Minibinder variants against alpha/beta-tubulin-N-acetyltransferase 9

Target, from vertebrate alpha/beta-tubulin-N-acetyltransferase 9: MRLNQNTLLLGKKVVLVPYTSEHVPRYHEWMKSEELQRLTASEPLTLEQEYAMQRSWREDADKCTFIVLDAEKWQAQPGTTEESCMVGDVNLFLTDLEDPTLGEIEVMIAEPSCRGKGLGTEAVLAMLSYGGDPQTDSE

Starting minibinder, 64 residues: QSKLVKWSYKNYELIFDEKKKYLRIIDFAKGGFSVLIRMKNEKEAKKFVEKFKETIDNIIIINI

Backbone model:
């Protein structure tokens, strides 16, 4: 999987940014929810384990991760942090590293108030466009 | 009653598999690059396809 550290993906309602250690505290707060753990088939982690997982995801050859930001919030307030605009994440997995033409996309919109508004759909479409871009396969 | 429900849009084909609960999107302009997305039912898949048609051309990739 390609490195996405210098890439932003823009939709009408979302901005997708690379998953970095600065996002981990907010991500960890989401993953304390038993509902989200069940919906994502995830196990509860300590904060230190969450940082370790973020590093693993960044380094994983078969995975690409973006954090989903609410575009309206991100544009509306000067000095807004990415953490305060986070609504979820989107992942692209290569199911067979020898066949980079097939992947799976999973999205989580973790903020309950942000669900049902098309943010997850835009995140998926942004990831689809990114994963199919010929430059992204030229590692 | 079909096992697969299909839609076409521009260079894309979207295929919902009712038994496996996946929507497959194939991009024929990019060598058939495909993704699978978990999808509960045909109604959800149809809503996704409508949003897909509205949105796919508006995505911007920025490399810094």
């Amino acid at each position: 999987m390609r490195l996405n550290q210098n890439t932003l993906l823009l939709g009408k309602k979302v901005v997708l940014v690379p998953y970095t250690s600065e996002h981990v505290p907010r991500y960890h707060e989401w993953m304390k929810s038993e509902e989200l753990q069940r919906l994502t088939a995830s196990e509860p982690l300590t904060l230190e384990q969450e940082y370790a997982m973020q590093r693993s995801w960044r380094e994983d050859a078969d995975k690409c991760t973006f954090i989903v930001l609410d575009a309206e919030k991100w544009q509306a307030q000067p000095g807004t942090t990415e953490e305060s605009c986070m609504v979820g994440d989107v992942n692209l997995f290569l199911t067979d590293l020898e066949d980079p033409t097939l992947g799976e996309i999973e999205v989580m919109i973790a903020e309950p108030s942000c669900r049902g508004k098309g943010l997850g759909t835009e995140a998926v479409l942004a990831m689809l466009s990114y994963g199919g871009d010929p430059q992204t396969d030229s590692e | 009653q079909s096992k697969l429900v299909k839609w076409s849009y521009k260079n894309y084909e979207l295929i919902f598999d009712e038994k496996k609960k996946y929507l497959r999107i194939i991009d024929f302009a990019k060598g058939g690059f495909s993704v699978l997305i978990r999808m509960k039912n045909e109604k959800e898949a149809k809503k996704f396809v409508e949003k897909f048609k509205e949105t796919i051309d508006n995505i911007i990739i920025i490399n810094i």

The site consisted of two strand edges and a helix. Binder strand 4 paired with the backbone of target T101, G103 and I105, while binder strand 5 and the tail after it paired with target N6, L8 and L10. Side chains from binder helix 1 and nearby strands and loops covered the largely hydrophobic face of the target helix spanning T121 to Y130.

All structures and binding outcomes here were computed, and none was measured. Each round made one mutation in the template, the best binder up to that point.

When F52R was introduced into the starting template in round 1, predicted binding was weakened. F52, in binder helix 1, had rested on target L125, and the arginine variant could not be placed reliably. A charge was probably a poor partner for this hydrophobic face.

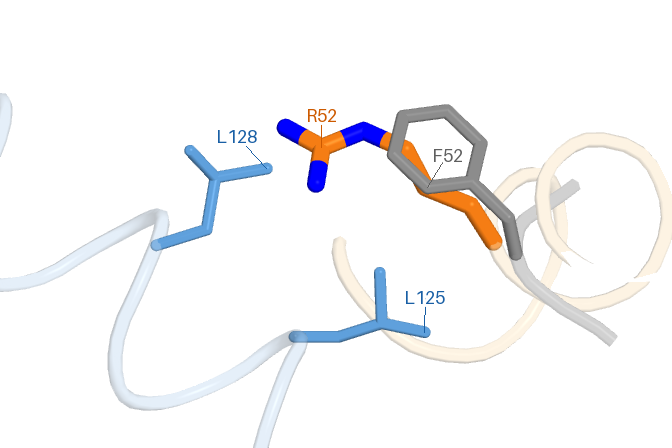
Binder F52R, with the old side chain in gray, the new one in orange, and target L125 and L128 in blue. Dashes in these pictures mark polar contacts in a single prediction; the text counts only contacts that most of the models share.

In round 2, F33R was predicted to be about equivalent to the template. F33, on binder strand 4, had lain against target T101, L128, G131 and G132. Arginine instead hydrogen-bonded to target T136 and the backbone of G131 to D133, and formed a salt bridge with target D137. Polar contacts apparently made up for the ring, and F33 was kept.

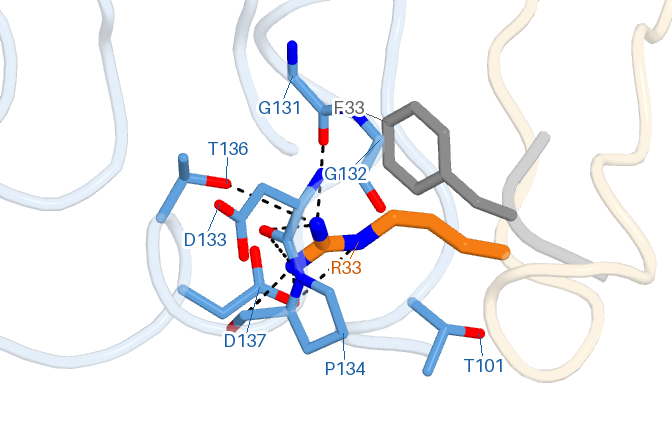
Binder F33R with target T101, G131 to P134, T136 and D137.

For the binder carrying K51A in round 3, modelled association was on par with the template. The lysine in binder helix 1 had touched target T121 but sat near the like charge of target K13. Alanine removed that charge and most of the contact, effects that may have cancelled. The mutation was not kept.

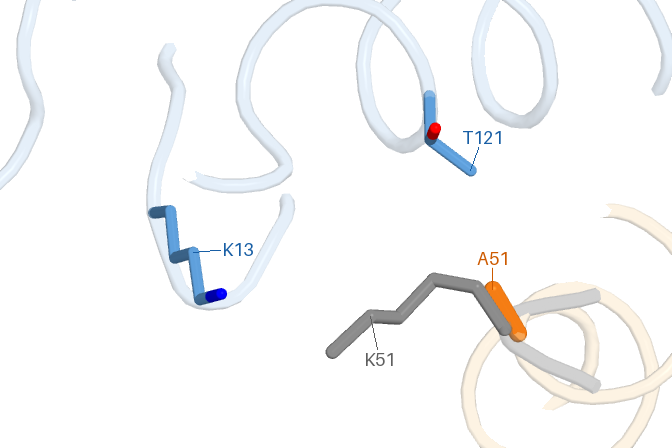
Binder K51A with target K13 and T121.

V35S, in round 4, was computed to be strongly favorable and entered the template. The valine on binder strand 4 had contacted target I105 and L128, whereas serine kept only I105. Nearby, binder F33 traded target L128 for L92, and binder K30 gained a hydrogen bond to the backbone of target G131 and contact with D133. The smaller residue may have let its neighbors settle better, outweighing a few lost contacts.

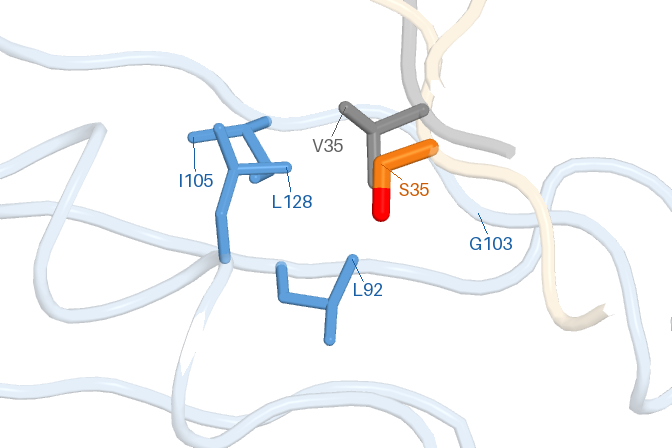
Binder V35S with target L92, G103, I105 and L128.

Variant G31Y, in round 5, showed a large loss in predicted affinity against the new template. Neither residue at this binder loop position held a steady contact with the target, so contacts did not explain the result. The loop may have needed a backbone shape that glycine adopts more easily.

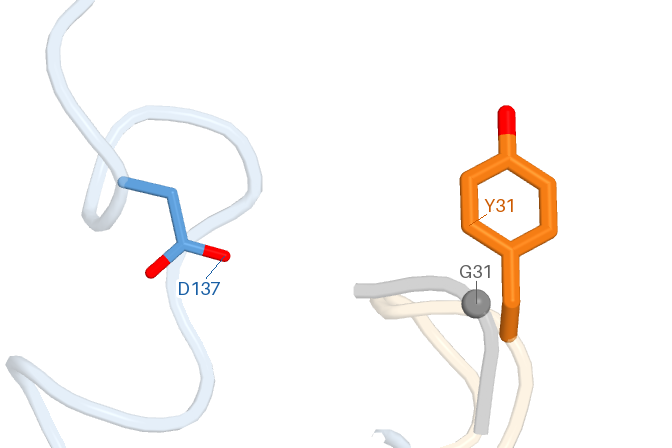
Binder G31Y with target D137.

When I59M was introduced in round 6, predicted binding was greatly weakened. I59, in the loop before binder strand 5, had sat against target A126 and S129. The methionine variant gave no dependable complex, perhaps because a longer, unbranched chain fitted poorly against the helix.

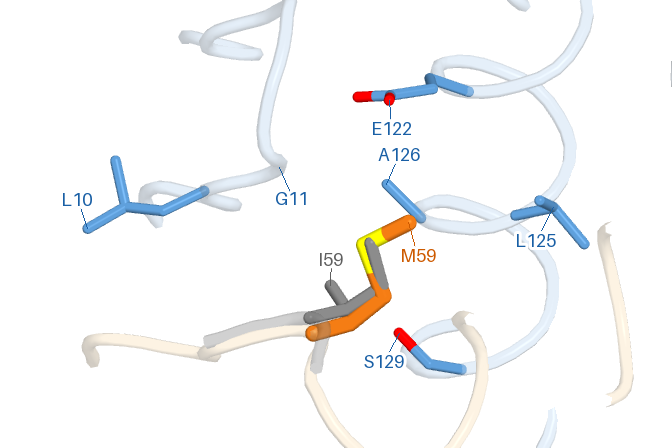
Binder I59M with target L10, G11, E122, L125, A126 and S129.

In round 7, I60Y was predicted to bind more weakly than the template. Tyrosine preserved the backbone hydrogen bond from binder strand 5 to target L10 but lost isoleucine's packing against that residue. Binder F48 and I56 also lost touch with target L128. A regained salt bridge from binder R38 to target E106 apparently did not make up for the poorer packing.

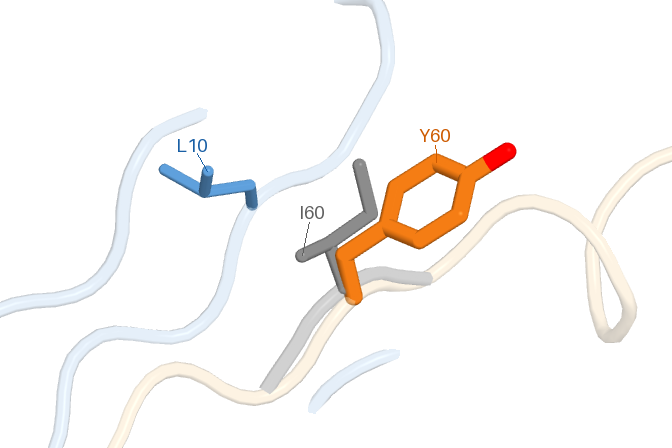
Binder I60Y with target L10.

For the binder carrying S34I in round 8, modelled association was strongly disfavored relative to the template. This strand 4 position kept its backbone bonds to target T101 and G103 and added contact with L102. However, binder K30 lost its bond to target G131, binder F33 left target P100, and binder F48 left target L128. The added bulk may have displaced its neighbors.

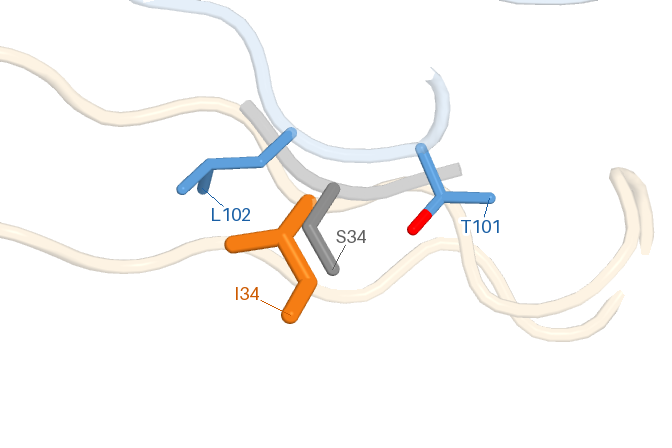
Binder S34I with target T101 and L102.

L36Y, in round 9, was computed to be strongly unfavorable. L36 had tied binder strand 4 to the backbone of target G103 and I105, with its side chain across target L102 and E104. No trustworthy placement emerged with tyrosine, suggesting that the ring was too large for the paired strands.

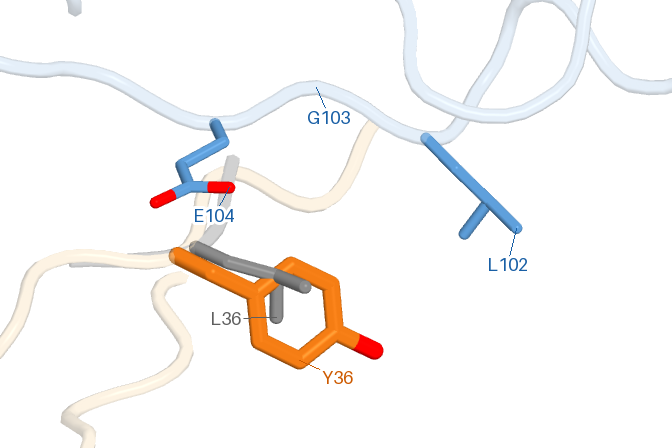
Binder L36Y with target L102, G103 and E104.

Variant K30R, in round 10, showed a large loss in predicted affinity. From its binder loop, lysine had hydrogen-bonded to the backbone of target S129, Y130 and G131 and lain along G132 to P134. Arginine kept only the bond to S129. The end of a helix exposes carbonyls that suit a positive charge, and here they seemed to fit lysine's compact tip better than arginine's broad, flat one.

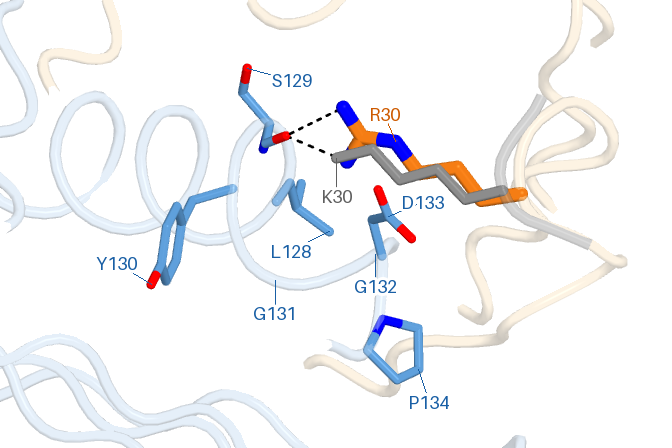
Binder K30R with target L128 to P134.

When I25V was introduced in round 11, predicted binding was improved, and the mutation joined V35S in the template. Both residues reached target L128 from binder strand 3, but with valine, binder I37 reached it too. Removing one carbon may have allowed closer packing around that leucine.

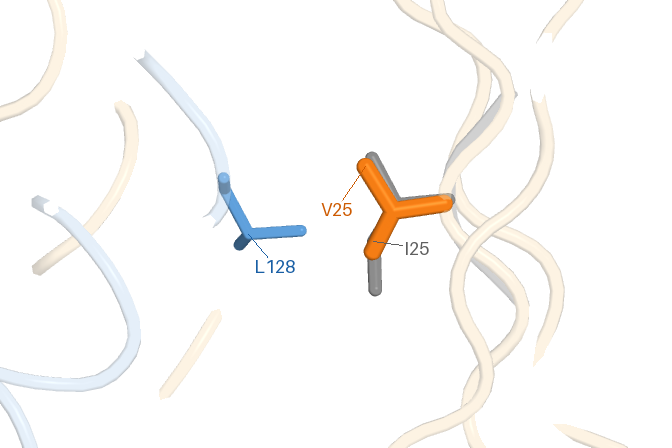
Binder I25V with target L128.

In round 12, I59T was predicted to bind far more weakly than the updated template. Threonine still touched target A126 and S129, although binder Y22 lost contact with target E104. Those changes hardly explained so large a drop. Taken with I59M, it suggested that this loop position needed both the shape and the hydrophobicity of isoleucine.

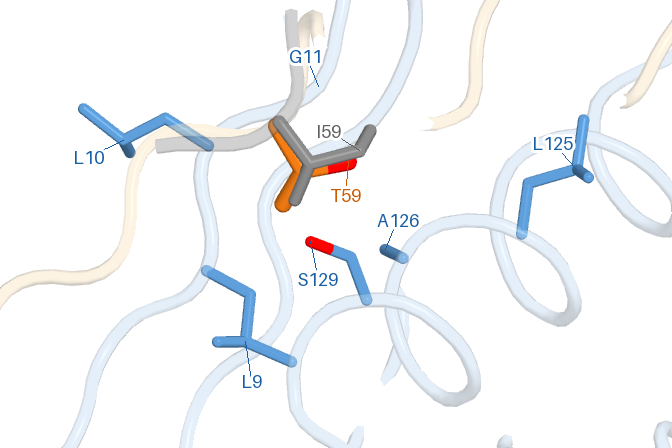
Binder I59T with target L9 to G11, L125, A126 and S129.

For the binder carrying F48L in round 13, modelled association was disfavored relative to the template. From binder helix 1, the ring had spanned target T121, V124, L125 and L128, while leucine only grazed L125. Binder K51 also came near the like charge of target K13. Leucine was probably too small to cover the patch.

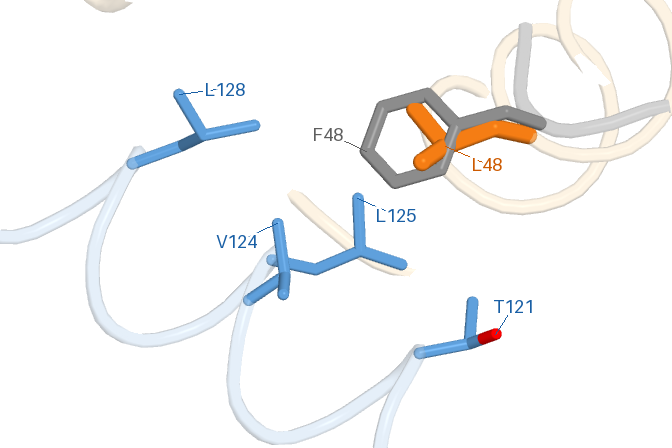
Binder F48L with target T121, V124, L125 and L128.

I64Q, in round 14, was computed to be favorable and was carried into the template. The binder's terminal residue made the same backbone hydrogen bond to target N6 before and after, so contacts left the gain unexplained. A polar side chain may simply have suited a chain end better.

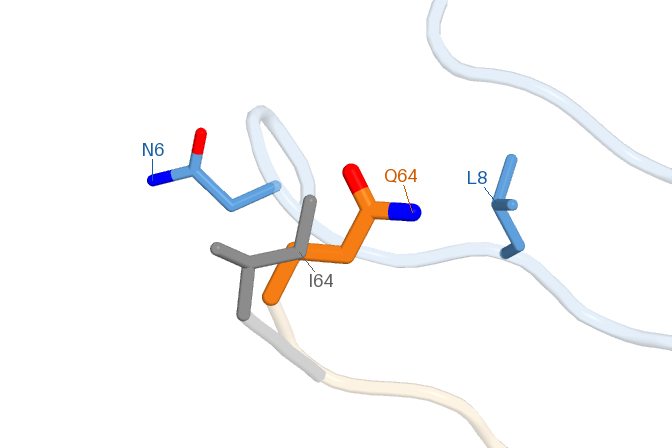
Binder I64Q with target N6 and L8.

Variant I62V, in round 15, showed essentially no change in predicted affinity and was not kept. On binder strand 5, valine retained both the backbone bond to target L8 and the packing against target L10, so isoleucine's extra carbon appeared dispensable.

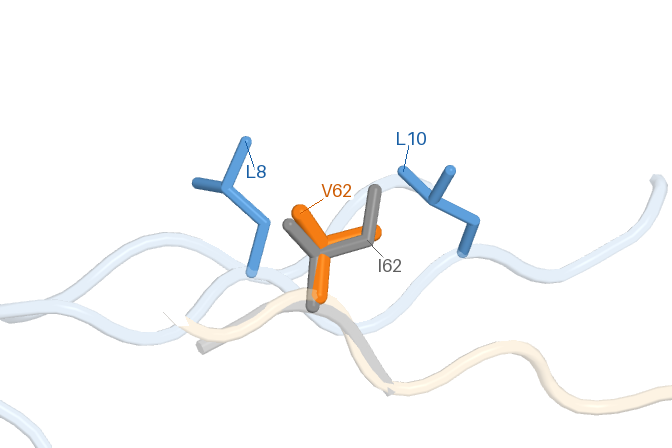
Binder I62V with target L8 and L10.

When F33K was introduced in round 16, predicted binding was left essentially unchanged, and F33 stayed. In this template the ring lay among target L92, L94, P100, T101 and L102. Lysine instead touched target G131 and hydrogen-bonded to its backbone. As with arginine, a long basic side chain seemed to find compensation on the target loop.

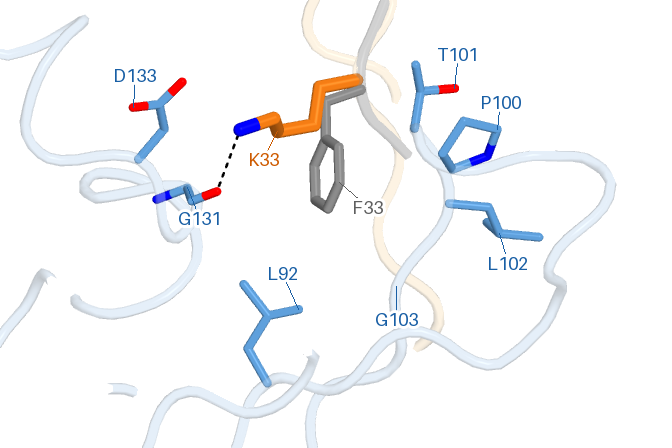
Binder F33K with target L92, P100 to G103, G131 and D133.

In round 17, I37W was predicted to bind far more weakly than the template. I37 had pointed from binder strand 4 onto target V124 and L128, and the tryptophan variant had no reliable bound arrangement. Its double ring probably overfilled the space between strand and helix.

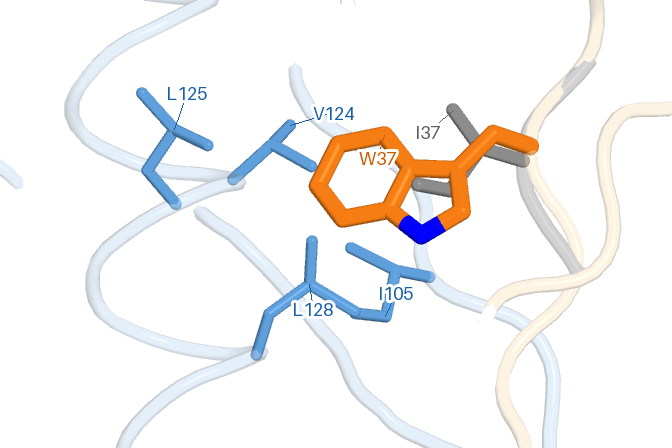
Binder I37W laid onto the earlier design's pose, with target I105, V124, L125 and L128.

For the binder carrying F48E in round 18, modelled association was strongly disfavored relative to the template. Glutamate replaced the ring covering target T121, V124, L125 and L128, and the complex became uncertain. Where leucine had reduced the coverage, glutamate probably added the cost of burying a charge.

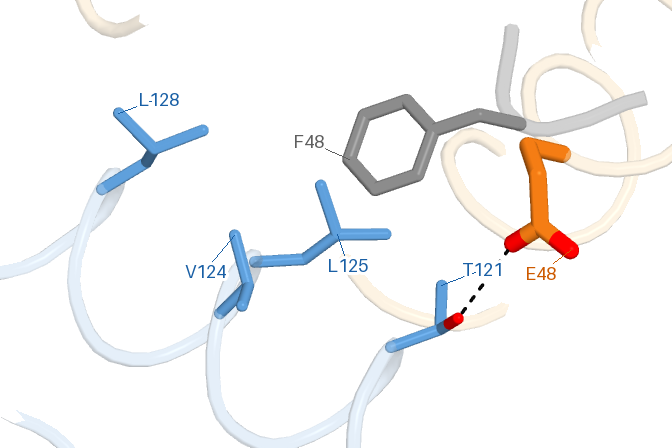
Binder F48E with target T121, V124, L125 and L128.

The best design overall carried I25V, V35S and I64Q. It had a confidently modelled interface and was predicted to bind far better than the start.

Final minibinder: QSKLVKWSYKNYELIFDEKKKYLRVIDFAKGGFSSLIRMKNEKEAKKFVEKFKETIDNIIIINQ

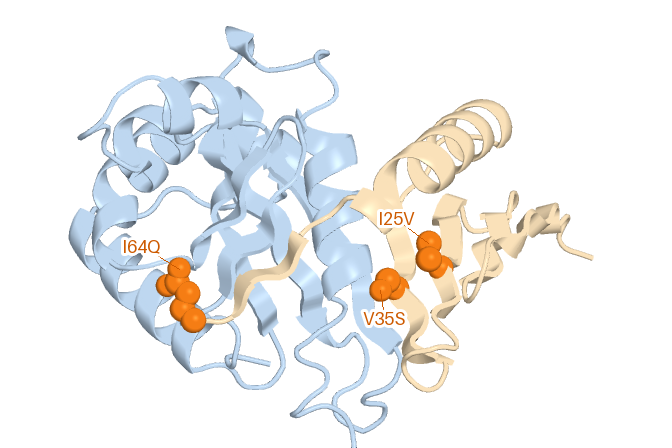
The final complex, with the target in pale blue, the binder in pale orange and the side chains that differ from the start as orange spheres.

The predictions favored a binder that paired with both target strand edges, through binder S34 and L36 on one side and I60, I62 and Q64 on the other, while covering the target helix with well-fitted hydrophobic side chains. On the binder, that meant phenylalanine at 48 and 52, isoleucine at 37, 59 and 60, and leucine at 36. Small residues were preferred around strand 4, with valine at 25, glycine at 31 and serine at 34 and 35, and lysine at 30 suited the end of the target helix. Binder position 33 accepted phenylalanine or a long basic residue, 51 tolerated alanine, 62 tolerated valine, and 64 did better with polar glutamine. The predictions argued against charges facing target V124, L125 and L128, against added bulk at binder positions 31, 34, 36, 37 and 60, and against even seemingly conservative replacements of binder K30 and I59.